Reading the interface of a nanobody designed against PqqC

The target is the bacterial pyrroloquinoline quinone biosynthesis protein PqqC: MANTELLARIDAAIAEKSLLKHPFYQGWQAGKLSREALQLYAAQYYRHVEAFPKHLRVLAARTEGPLQGLIRENLAEEENLEGSHPKLWRDFAAAVGVGEDDITCCPALPGTQAVVQTFREICGDRPVAEAVAALYAYEAQVPEIATTKIDGLKNFYGVTQSEGLAYFTVHEEADKAHRAAWRGWLEEHADGNEEEILATTNEVLDALWGALDAVHCEKQEVRM

The starting nanobody, numbered sequentially along its chain, is: EVQLQASGGGFVQPGGSLRLSCAASGSTFNVFVVGWFRQAPGKEREFVSAIITFGSDISYYADSVKGRFTISRDNSKNTVYLQMNSLRAEDTATYYCAPVLPGKRSSEYDYWGQGTQVTVSS

The two are predicted to dock like this:
């Protein structure tokens, strides 16, 4: 009973701070992002994509039993050698004109650094229920975000070949299972301080928004 | 801040059914998760059910009502419904609808609006 209301509160936080409401993704949906904004995003967000398996590995090392199994399944998908998610992101980046050197030549924006550090701290140092809530808050949104990105890339940015879309195609399906797994665990096993779980959920949502703010503010939509 | 108004309560025999409505007032329906709550005389207010009002169709039910109550939404009317079947005496309460607030448990809400009475009695 208490965990059902906690889940409703977590989902209310996610809905209130949905990433698809961010002007960056609204511009993506409408084809109004400049190519420079898309390219900056590809270079900056790579740092989050590259770090995500490391966060999962750290969390798996401090968990046991069925939860460790769920984390390890997610991690195995992230680290598939021929389709590792960092590799798939680099294929997307190349499809929009961002090569390996471009990804590494510019320093991370403060908002990019913050989202990486936020997940690192939560997965490494926070109570497990807070870490699972944070992973849920991110991955619960990913299937719909992936669909939005695929549609925008095809319709407005000339990315139509499967190699340039594979990162999003994989996440469109895989993260449905991941969000269901995190939700099931939270409903059955979440314990501890509900207010801290919700505060951590909001912290991760704010960090994700901040990463988009950084890219959006740096490369405004082209005017005239 | 959106005000939600519960209606549709009534007097019903055990085993009967009622359908409650939760309508948003005002020009903008920004409530993303709508919750149903109830309070019986002498008891604390408790969570009953919730639904996301846009996006995916995700619904939540307290164990005491699961399988008997169904929550639904009609976004064209800015209304959430609670279909209550197989009603029992212990379902007797004043029923309220309100936004689910991330920062508060239902027991901490400052504002509830007017509820609708459901009475289940022989």
């Amino acid at each position: 009973m208490a965990n059902t209301e906690l889940l409703a509160r977590i989902d209310a936080a996610i809905a209130e701070k949905s990433l698809l409401k961010h002007p960056f993704y609204q511009g993506w949906q409408a084809g109004k992002l400049s190519r420079e904004a898309l390219q900056l995003y590809a270079a900056q967000y790579y740092r989050h994509v590259e770090a995500f398996p490391k966060h999962l590995r750290v969390l798996a090392a401090r968990t046991e039993g069925p939860l460790q199994g769920l984390i390890r399944e997610n991690l195995a998908e992230e680290e598939n050698l021929e389709g590792s998610h960092p590799k798939l992101w680099r294929d997307f980046a190349a499809a929009v004109g961002v090569g390996e050197d471009d990804i590494t030549c510019c320093p991370a924006l403060p908002g990019t650094q913050a989202v990486v550090q936020t997940f690192r701290e939560i997965c490494g140092d926070r109570p497990v229920a807070e870490a699972v809530a944070a992973l849920y808050a991110y991955e619960a949104q990913v299937p719909e975000i992936a669909t939005t990105k695929i549609d925008g890339l095809k319709n407005f940015y000339g990315v139509t070949q499967s190699e340039g879309l594979a990162y999003f195609t994989v996440h469109e399906e895989a993260d449905k299972a991941h969000r269901a797994a995190w939700r099931g665990w939270l409903e059955e096993h979440a314990d501890g301080n509900e207010e801290e779980i919700l505060a951590t959920t909001n912290e991760v949502l704010d960090a994700l928004w901040g990463a988009l703010d950084a890219v959006h503010c740096e490369k405004q939509e082209v005017r005239m | 801040e959106v005000q939600l108004q519960a209606s549709g309560g009534g007097f019903v025999q055990p085993g009967g059914s009622l359908r409650l409505s939760c309508a948003a007032s005002g020009s903008t329906f920004n409530v993303f998760v709508v919750g149903w709550f109830r309070q019986a005389p002498g008891k604390e207010r408790e969570f009953v059910s919730a639904i996301i009002t846009f996006g995916s169709d995700i619904s939540y039910y307290a164990d005491s009502v699961k399988g008997r109550f169904t929550i639904s939404r009609d976004n064209s009317k800015n209304t959430v419904y609670l279909q209550m079947n197989s009603l029992r005496a212990e379902d007797t309460a004043t029923y309220y609808c309100a936004p689910v607030l991330p920062g508060k448990r239902s027991s901490e809400y400052d504002y509830w609006g007017q509820g609708t009475q459901v009475t289940v009695s022989s």

Every structure and binding outcome here is computed, and none is measured.

Is binding impaired by p.Leu101Glu, in the nanobody's CDR3 loop? No, it is predicted to be preserved. Leucine and glutamate both only graze the target's Arg9, so the new negative charge seems to find no useful partner. The starting design remains the incumbent, the best so far and the parent of the next mutant.

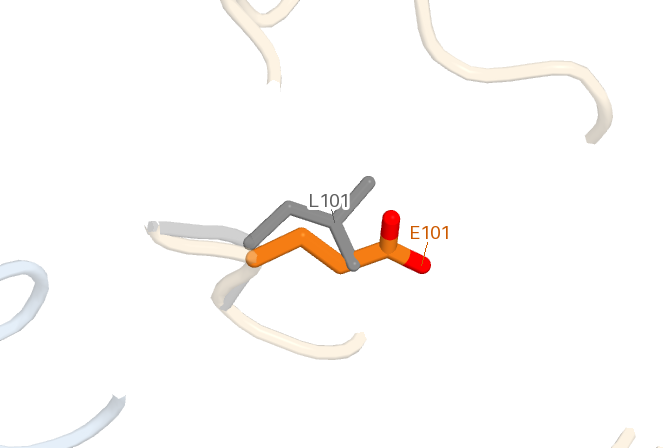
The p.Leu101Glu site has no target residue near enough to draw; close-ups show the old side chain in gray, the new one in orange and target residues in blue. Dashes in these pictures mark polar contacts in a single prediction; a bond that most other predictions lack is treated as absent in the text.

Would p.Leu101Gln, p.Pro102Glu and p.Arg105His together be a gain or a loss for binding? A predicted loss. In the incumbent's CDR3, Pro102 rests against target Ala12 and Ala13 and hydrogen-bonds through its backbone to Arg9, while Arg105 forms a salt bridge with target Glu194. The mutant cannot be placed reliably on PqqC, and no single substitution can be blamed.

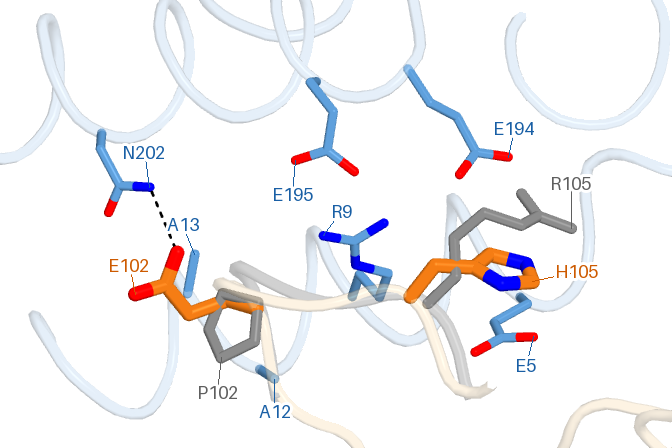
The substitutions p.Pro102Glu and p.Arg105His appear with target Arg9, Ala12, Ala13 and Glu194.

Could p.Ile58Thr, in CDR2, weaken the interaction? Unlikely; it is expected to strengthen it. Isoleucine only brushes target Asp11 and Arg183, whereas threonine settles against Arg183, as does the binder's framework residue Tyr60. A smaller, more polar side chain may suit this charged patch better. This mutant becomes the incumbent.

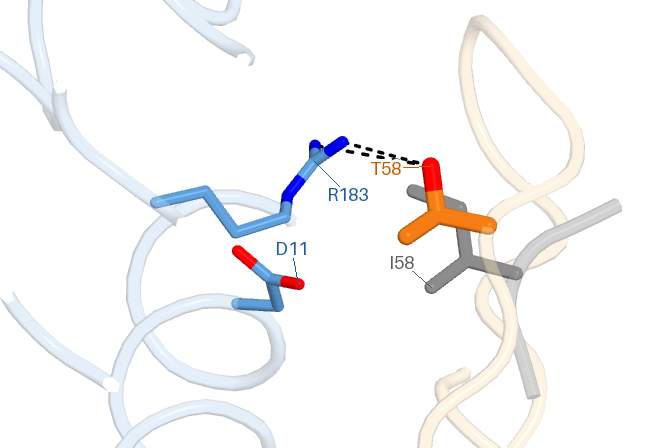
The p.Ile58Thr site is shown with target Asp11 and Arg183.

Is binding impaired by p.Arg105Thr? Yes, severely, in the prediction. The salt bridge to target Glu194 disappears, and threonine makes only glancing contact with Glu5, Arg9 and Glu195. The binder's neighboring Ser106 also loses a hydrogen bond to target Glu5, so the damage appears to spread along the loop.

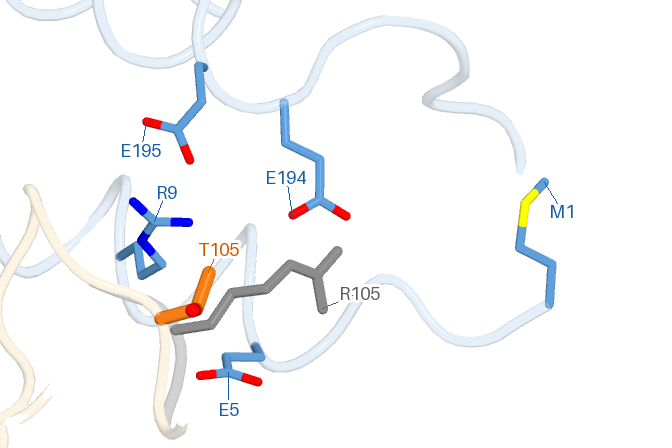
The p.Arg105Thr site is shown among target Glu5, Arg9, Glu194 and Glu195.

Would p.Leu101Ala be a gain or a loss? A loss, as modelled. Alanine skims target Arg9 just as leucine does, so the contacts do not explain the result.

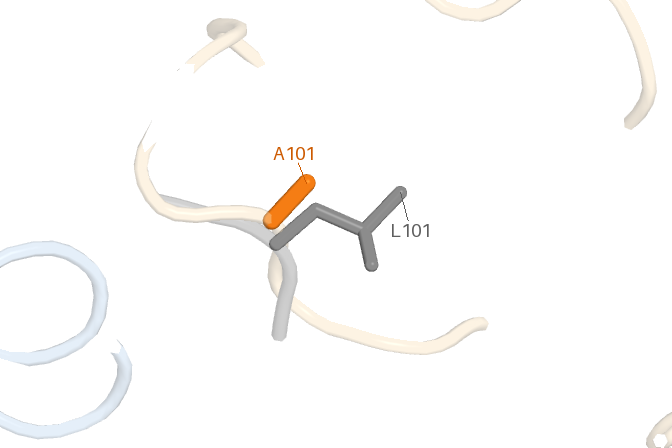
The p.Leu101Ala site appears alone, with no target residue close enough to draw.

Could p.Arg105Lys weaken the interaction? Unlikely; predicted binding stays similar. Lysine keeps the salt bridge to target Glu194, which suggests that one long, positive side chain can stand in for another. Arginine's close approach to the like-charged target Arg9 is gone, but with no evident benefit, and the incumbent stays.

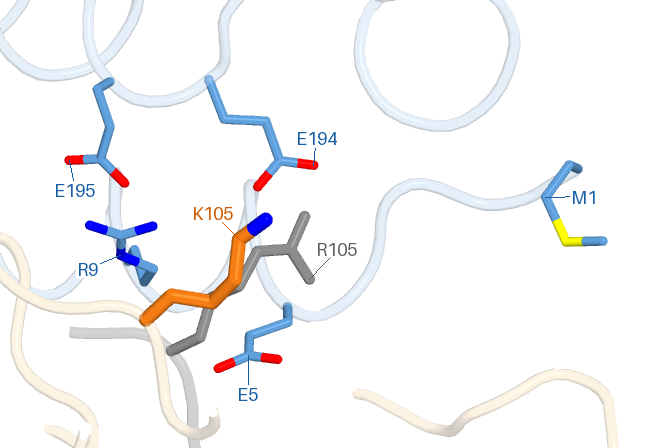
Target Glu5, Arg9, Glu194 and Glu195 are drawn around p.Arg105Lys.

Is binding impaired by p.Gly103Gln, in CDR3? No, it is computed to hold steady. Glutamine, like glycine, has only marginal contact with target Arg9 and Glu195. There seems to be room for a side chain here, but this one is not carried forward.

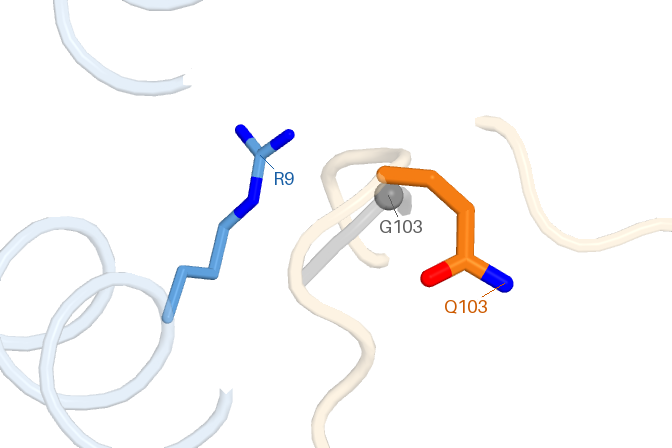
The p.Gly103Gln site is shown beside target Arg9.

Would p.Phe54His in CDR2, with p.Val100Trp and p.Leu101Asp in CDR3, be a gain or a loss? A large predicted loss. The incumbent's Val100 nestles against target Ala8 and Arg9, while its Phe54 and Leu101 only graze target Ala15 and Arg9, respectively. No credible complex emerges for the mutant. Tryptophan may be too bulky for valine's place, though its effect cannot be separated from the others.

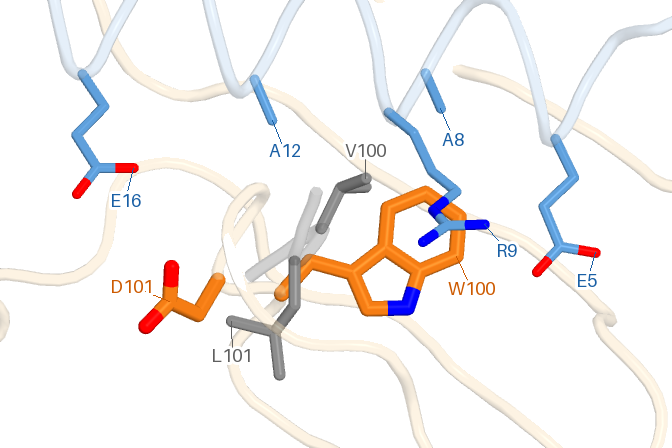
The substitutions p.Val100Trp and p.Leu101Asp appear with target Glu5, Ala8, Arg9, Ala12 and Glu16.

Could p.Arg105Asn weaken the interaction? Yes, the prediction is for weaker binding. Short, neutral asparagine scarcely reaches target Glu5, Arg9 and Glu194, and the salt bridge is lost. The binder's Tyr61 gains a backbone hydrogen bond to target Thr4, apparently too little to compensate.

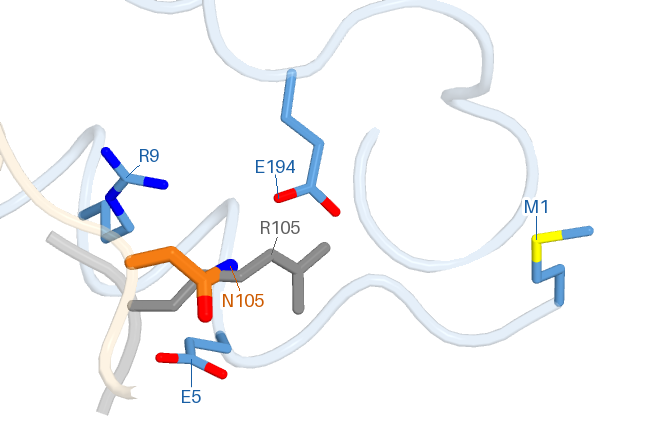
The p.Arg105Asn site is shown with target Met1, Glu5, Arg9 and Glu194.

Is binding impaired by p.Gly55Tyr, in CDR2? No, modelled binding is about the same. Glycine has no lasting contact with PqqC, while tyrosine lies against target Ala140 and Arg179. Added contact does not always improve a design, and the incumbent keeps its glycine.

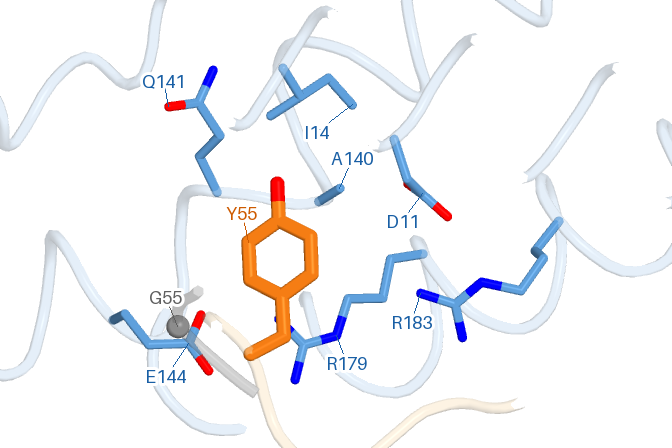
The p.Gly55Tyr site is shown with target residues including Ala140, Glu144 and Arg179.

Would p.Pro102Met be a gain or a loss? A large loss, by prediction. Proline fits against target Ala12 and Ala13 with its backbone bonded to Arg9, but the methionine mutant has no dependable binding arrangement. Proline's ring restricts the backbone, and a flexible side chain probably cannot hold the loop in the same shape.

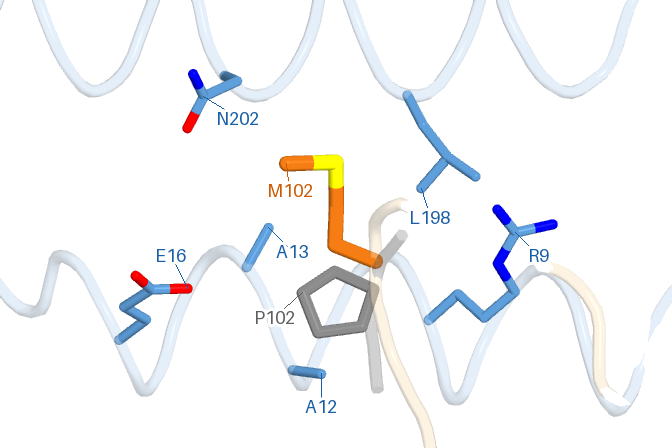
Target Arg9, Ala12, Ala13, Leu198 and Asn202 are among the residues drawn around p.Pro102Met.

Could p.Val100His weaken the interaction? Yes, it is expected to weaken it greatly. Valine's fit against target Ala8 and Arg9 gives way to a complex too uncertain to interpret. This spot on the target helix seems to need a compact, nonpolar side chain, a reading that also fits the earlier mutant containing tryptophan.

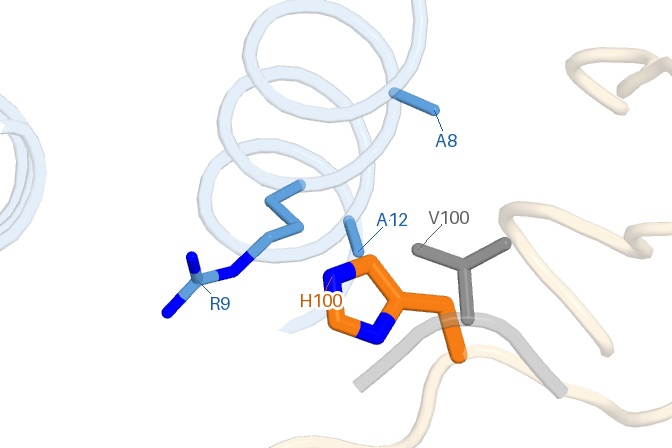
The p.Val100His mutant is laid onto the earlier design's pose, beside target Ala8, Arg9 and Ala12.

Is binding impaired by p.Pro102Phe? Yes, predicted binding falls sharply. As with methionine, the mutant finds no convincing position on PqqC. Both replacements are hydrophobic, so proline's value beside target Ala12 and Ala13 probably lies in its small size and rigidity.

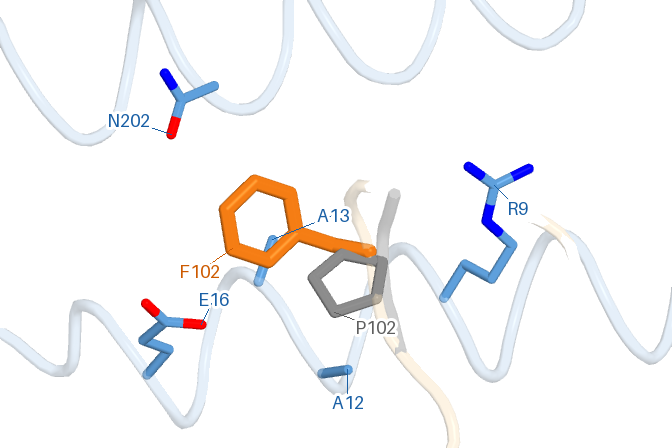
The p.Pro102Phe site is shown with target Arg9, Ala12, Ala13, Glu16 and Asn202.

Would p.Pro102Glu, p.Arg105Tyr and p.Ser106Tyr together be a gain or a loss? A heavy computed loss. They replace the proline on the target's alanines, the arginine paired with Glu194 and the serine that hydrogen-bonds to Glu5 through backbone and side chain. The mutant has no trustworthy placement, and any of the substitutions could contribute.

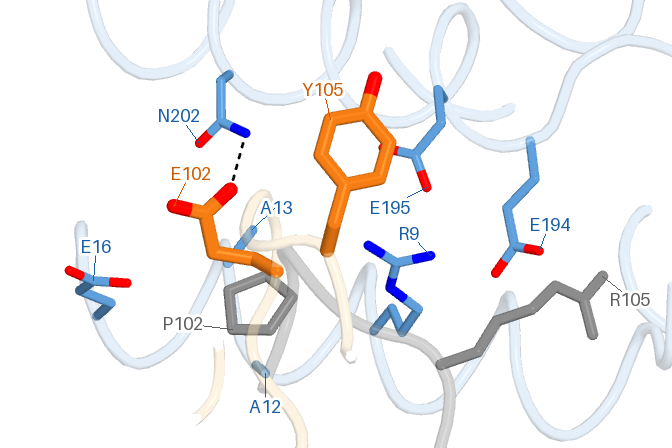
The substitutions p.Pro102Glu and p.Arg105Tyr appear with target Arg9, Ala12, Ala13, Glu194 and Glu195.

Could p.Gly103Asn, p.Lys104Arg and p.Arg105Pro together weaken the interaction? Unlikely; they are predicted to strengthen it. The binder's Pro105 gives up the salt bridge to target Glu194 and instead presses against Arg9 and Glu195, with no like charge to repel Arg9. Its Asn103 brushes those same two residues, as glycine does, and its Arg104 loses lysine's backbone hydrogen bond to target Arg9. Proline may supply packing and stiffness that threonine and asparagine at 105 lack, but no mutant tests it alone. All three substitutions pass into the new incumbent.

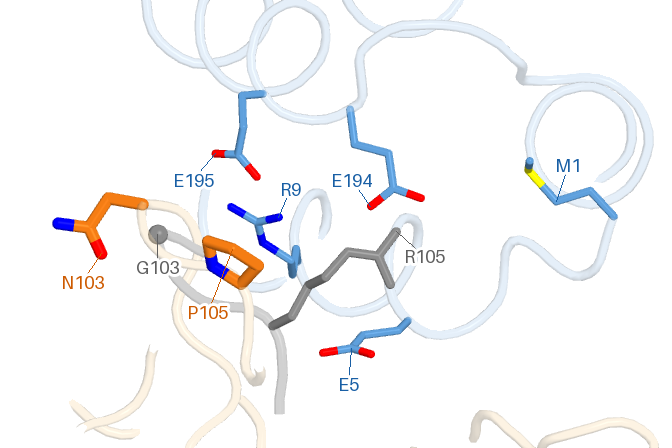
The substitutions p.Arg105Pro and p.Gly103Asn appear with target Glu5, Arg9, Glu194 and Glu195.

Is binding impaired by p.Leu101Tyr? Yes, according to the prediction. In this incumbent, Leu101 makes a backbone hydrogen bond to target Arg9, and tyrosine keeps it. The contacts leave the decline unexplained, and leucine stays.

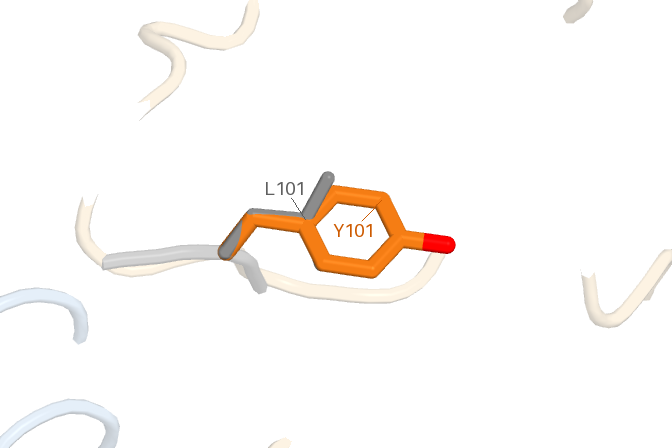
The p.Leu101Tyr site is shown with no target residue near enough to include.

Would p.Ile52Asn, in CDR2, be a gain or a loss? A predicted gain. Isoleucine sets a nonpolar side chain against target Asp11; asparagine keeps that contact and adds a hydrogen bond, plausibly a better match for a carboxylate. Elsewhere, the binder's Val33, Thr58 and Tyr60 pick up packing against target Asp11, Arg183 and Thr4, respectively, while its Phe32 and Pro105 lose their packing against target Glu16 and Glu195. This mutant becomes the incumbent.

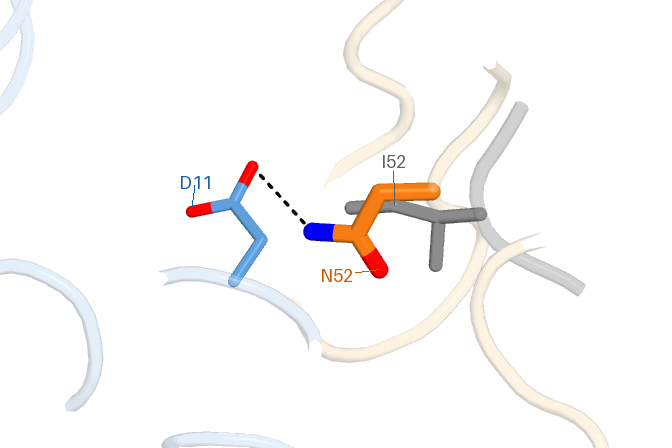
The p.Ile52Asn site is shown beside target Asp11.

The best design overall carries p.Ile52Asn, p.Ile58Thr, p.Gly103Asn, p.Lys104Arg and p.Arg105Pro. Its interface is modelled with confidence, and it is predicted to bind far better than the starting nanobody.

Its sequence is: EVQLQASGGGFVQPGGSLRLSCAASGSTFNVFVVGWFRQAPGKEREFVSAINTFGSDTSYYADSVKGRFTISRDNSKNTVYLQMNSLRAEDTATYYCAPVLPNRPSSEYDYWGQGTQVTVSS

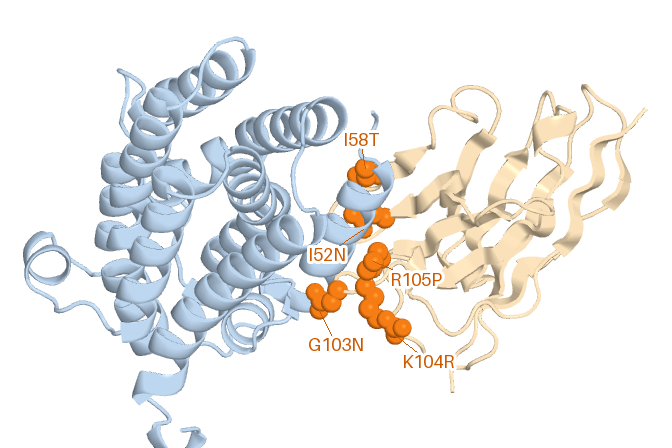
The whole final complex shows the target in pale blue and the binder in pale orange, with side chains that differ from the start as orange spheres.

What, then, does PqqC want from a binder? The predictions favor a close fit along its N-terminal helix, from Thr4 to Ala15. In CDR3, that means compact Val100 against target Ala8 and Arg9, rigid Pro102 against Ala12 and Ala13, and Ser106 hydrogen-bonded to Glu5. The binder's Phe32, Val33, Phe47, Phe54 and Tyr60 cover more of the same helix, though none is tested alone. Near target Asp11 and Arg183, small polar residues, Asn52 and Thr58, are favored over isoleucine.

At binder position 105, the predictions accept a long positive side chain that reaches target Glu194, and they prefer proline when it comes with Asn103 and Arg104. In the final model, the binder's Asn103 also hydrogen-bonds to target Asn202, and its framework Lys66 pairs with target Glu187. The predictions argue against bulky rings at 100, replacing Pro102, threonine or asparagine at 105, and alanine or tyrosine at 101.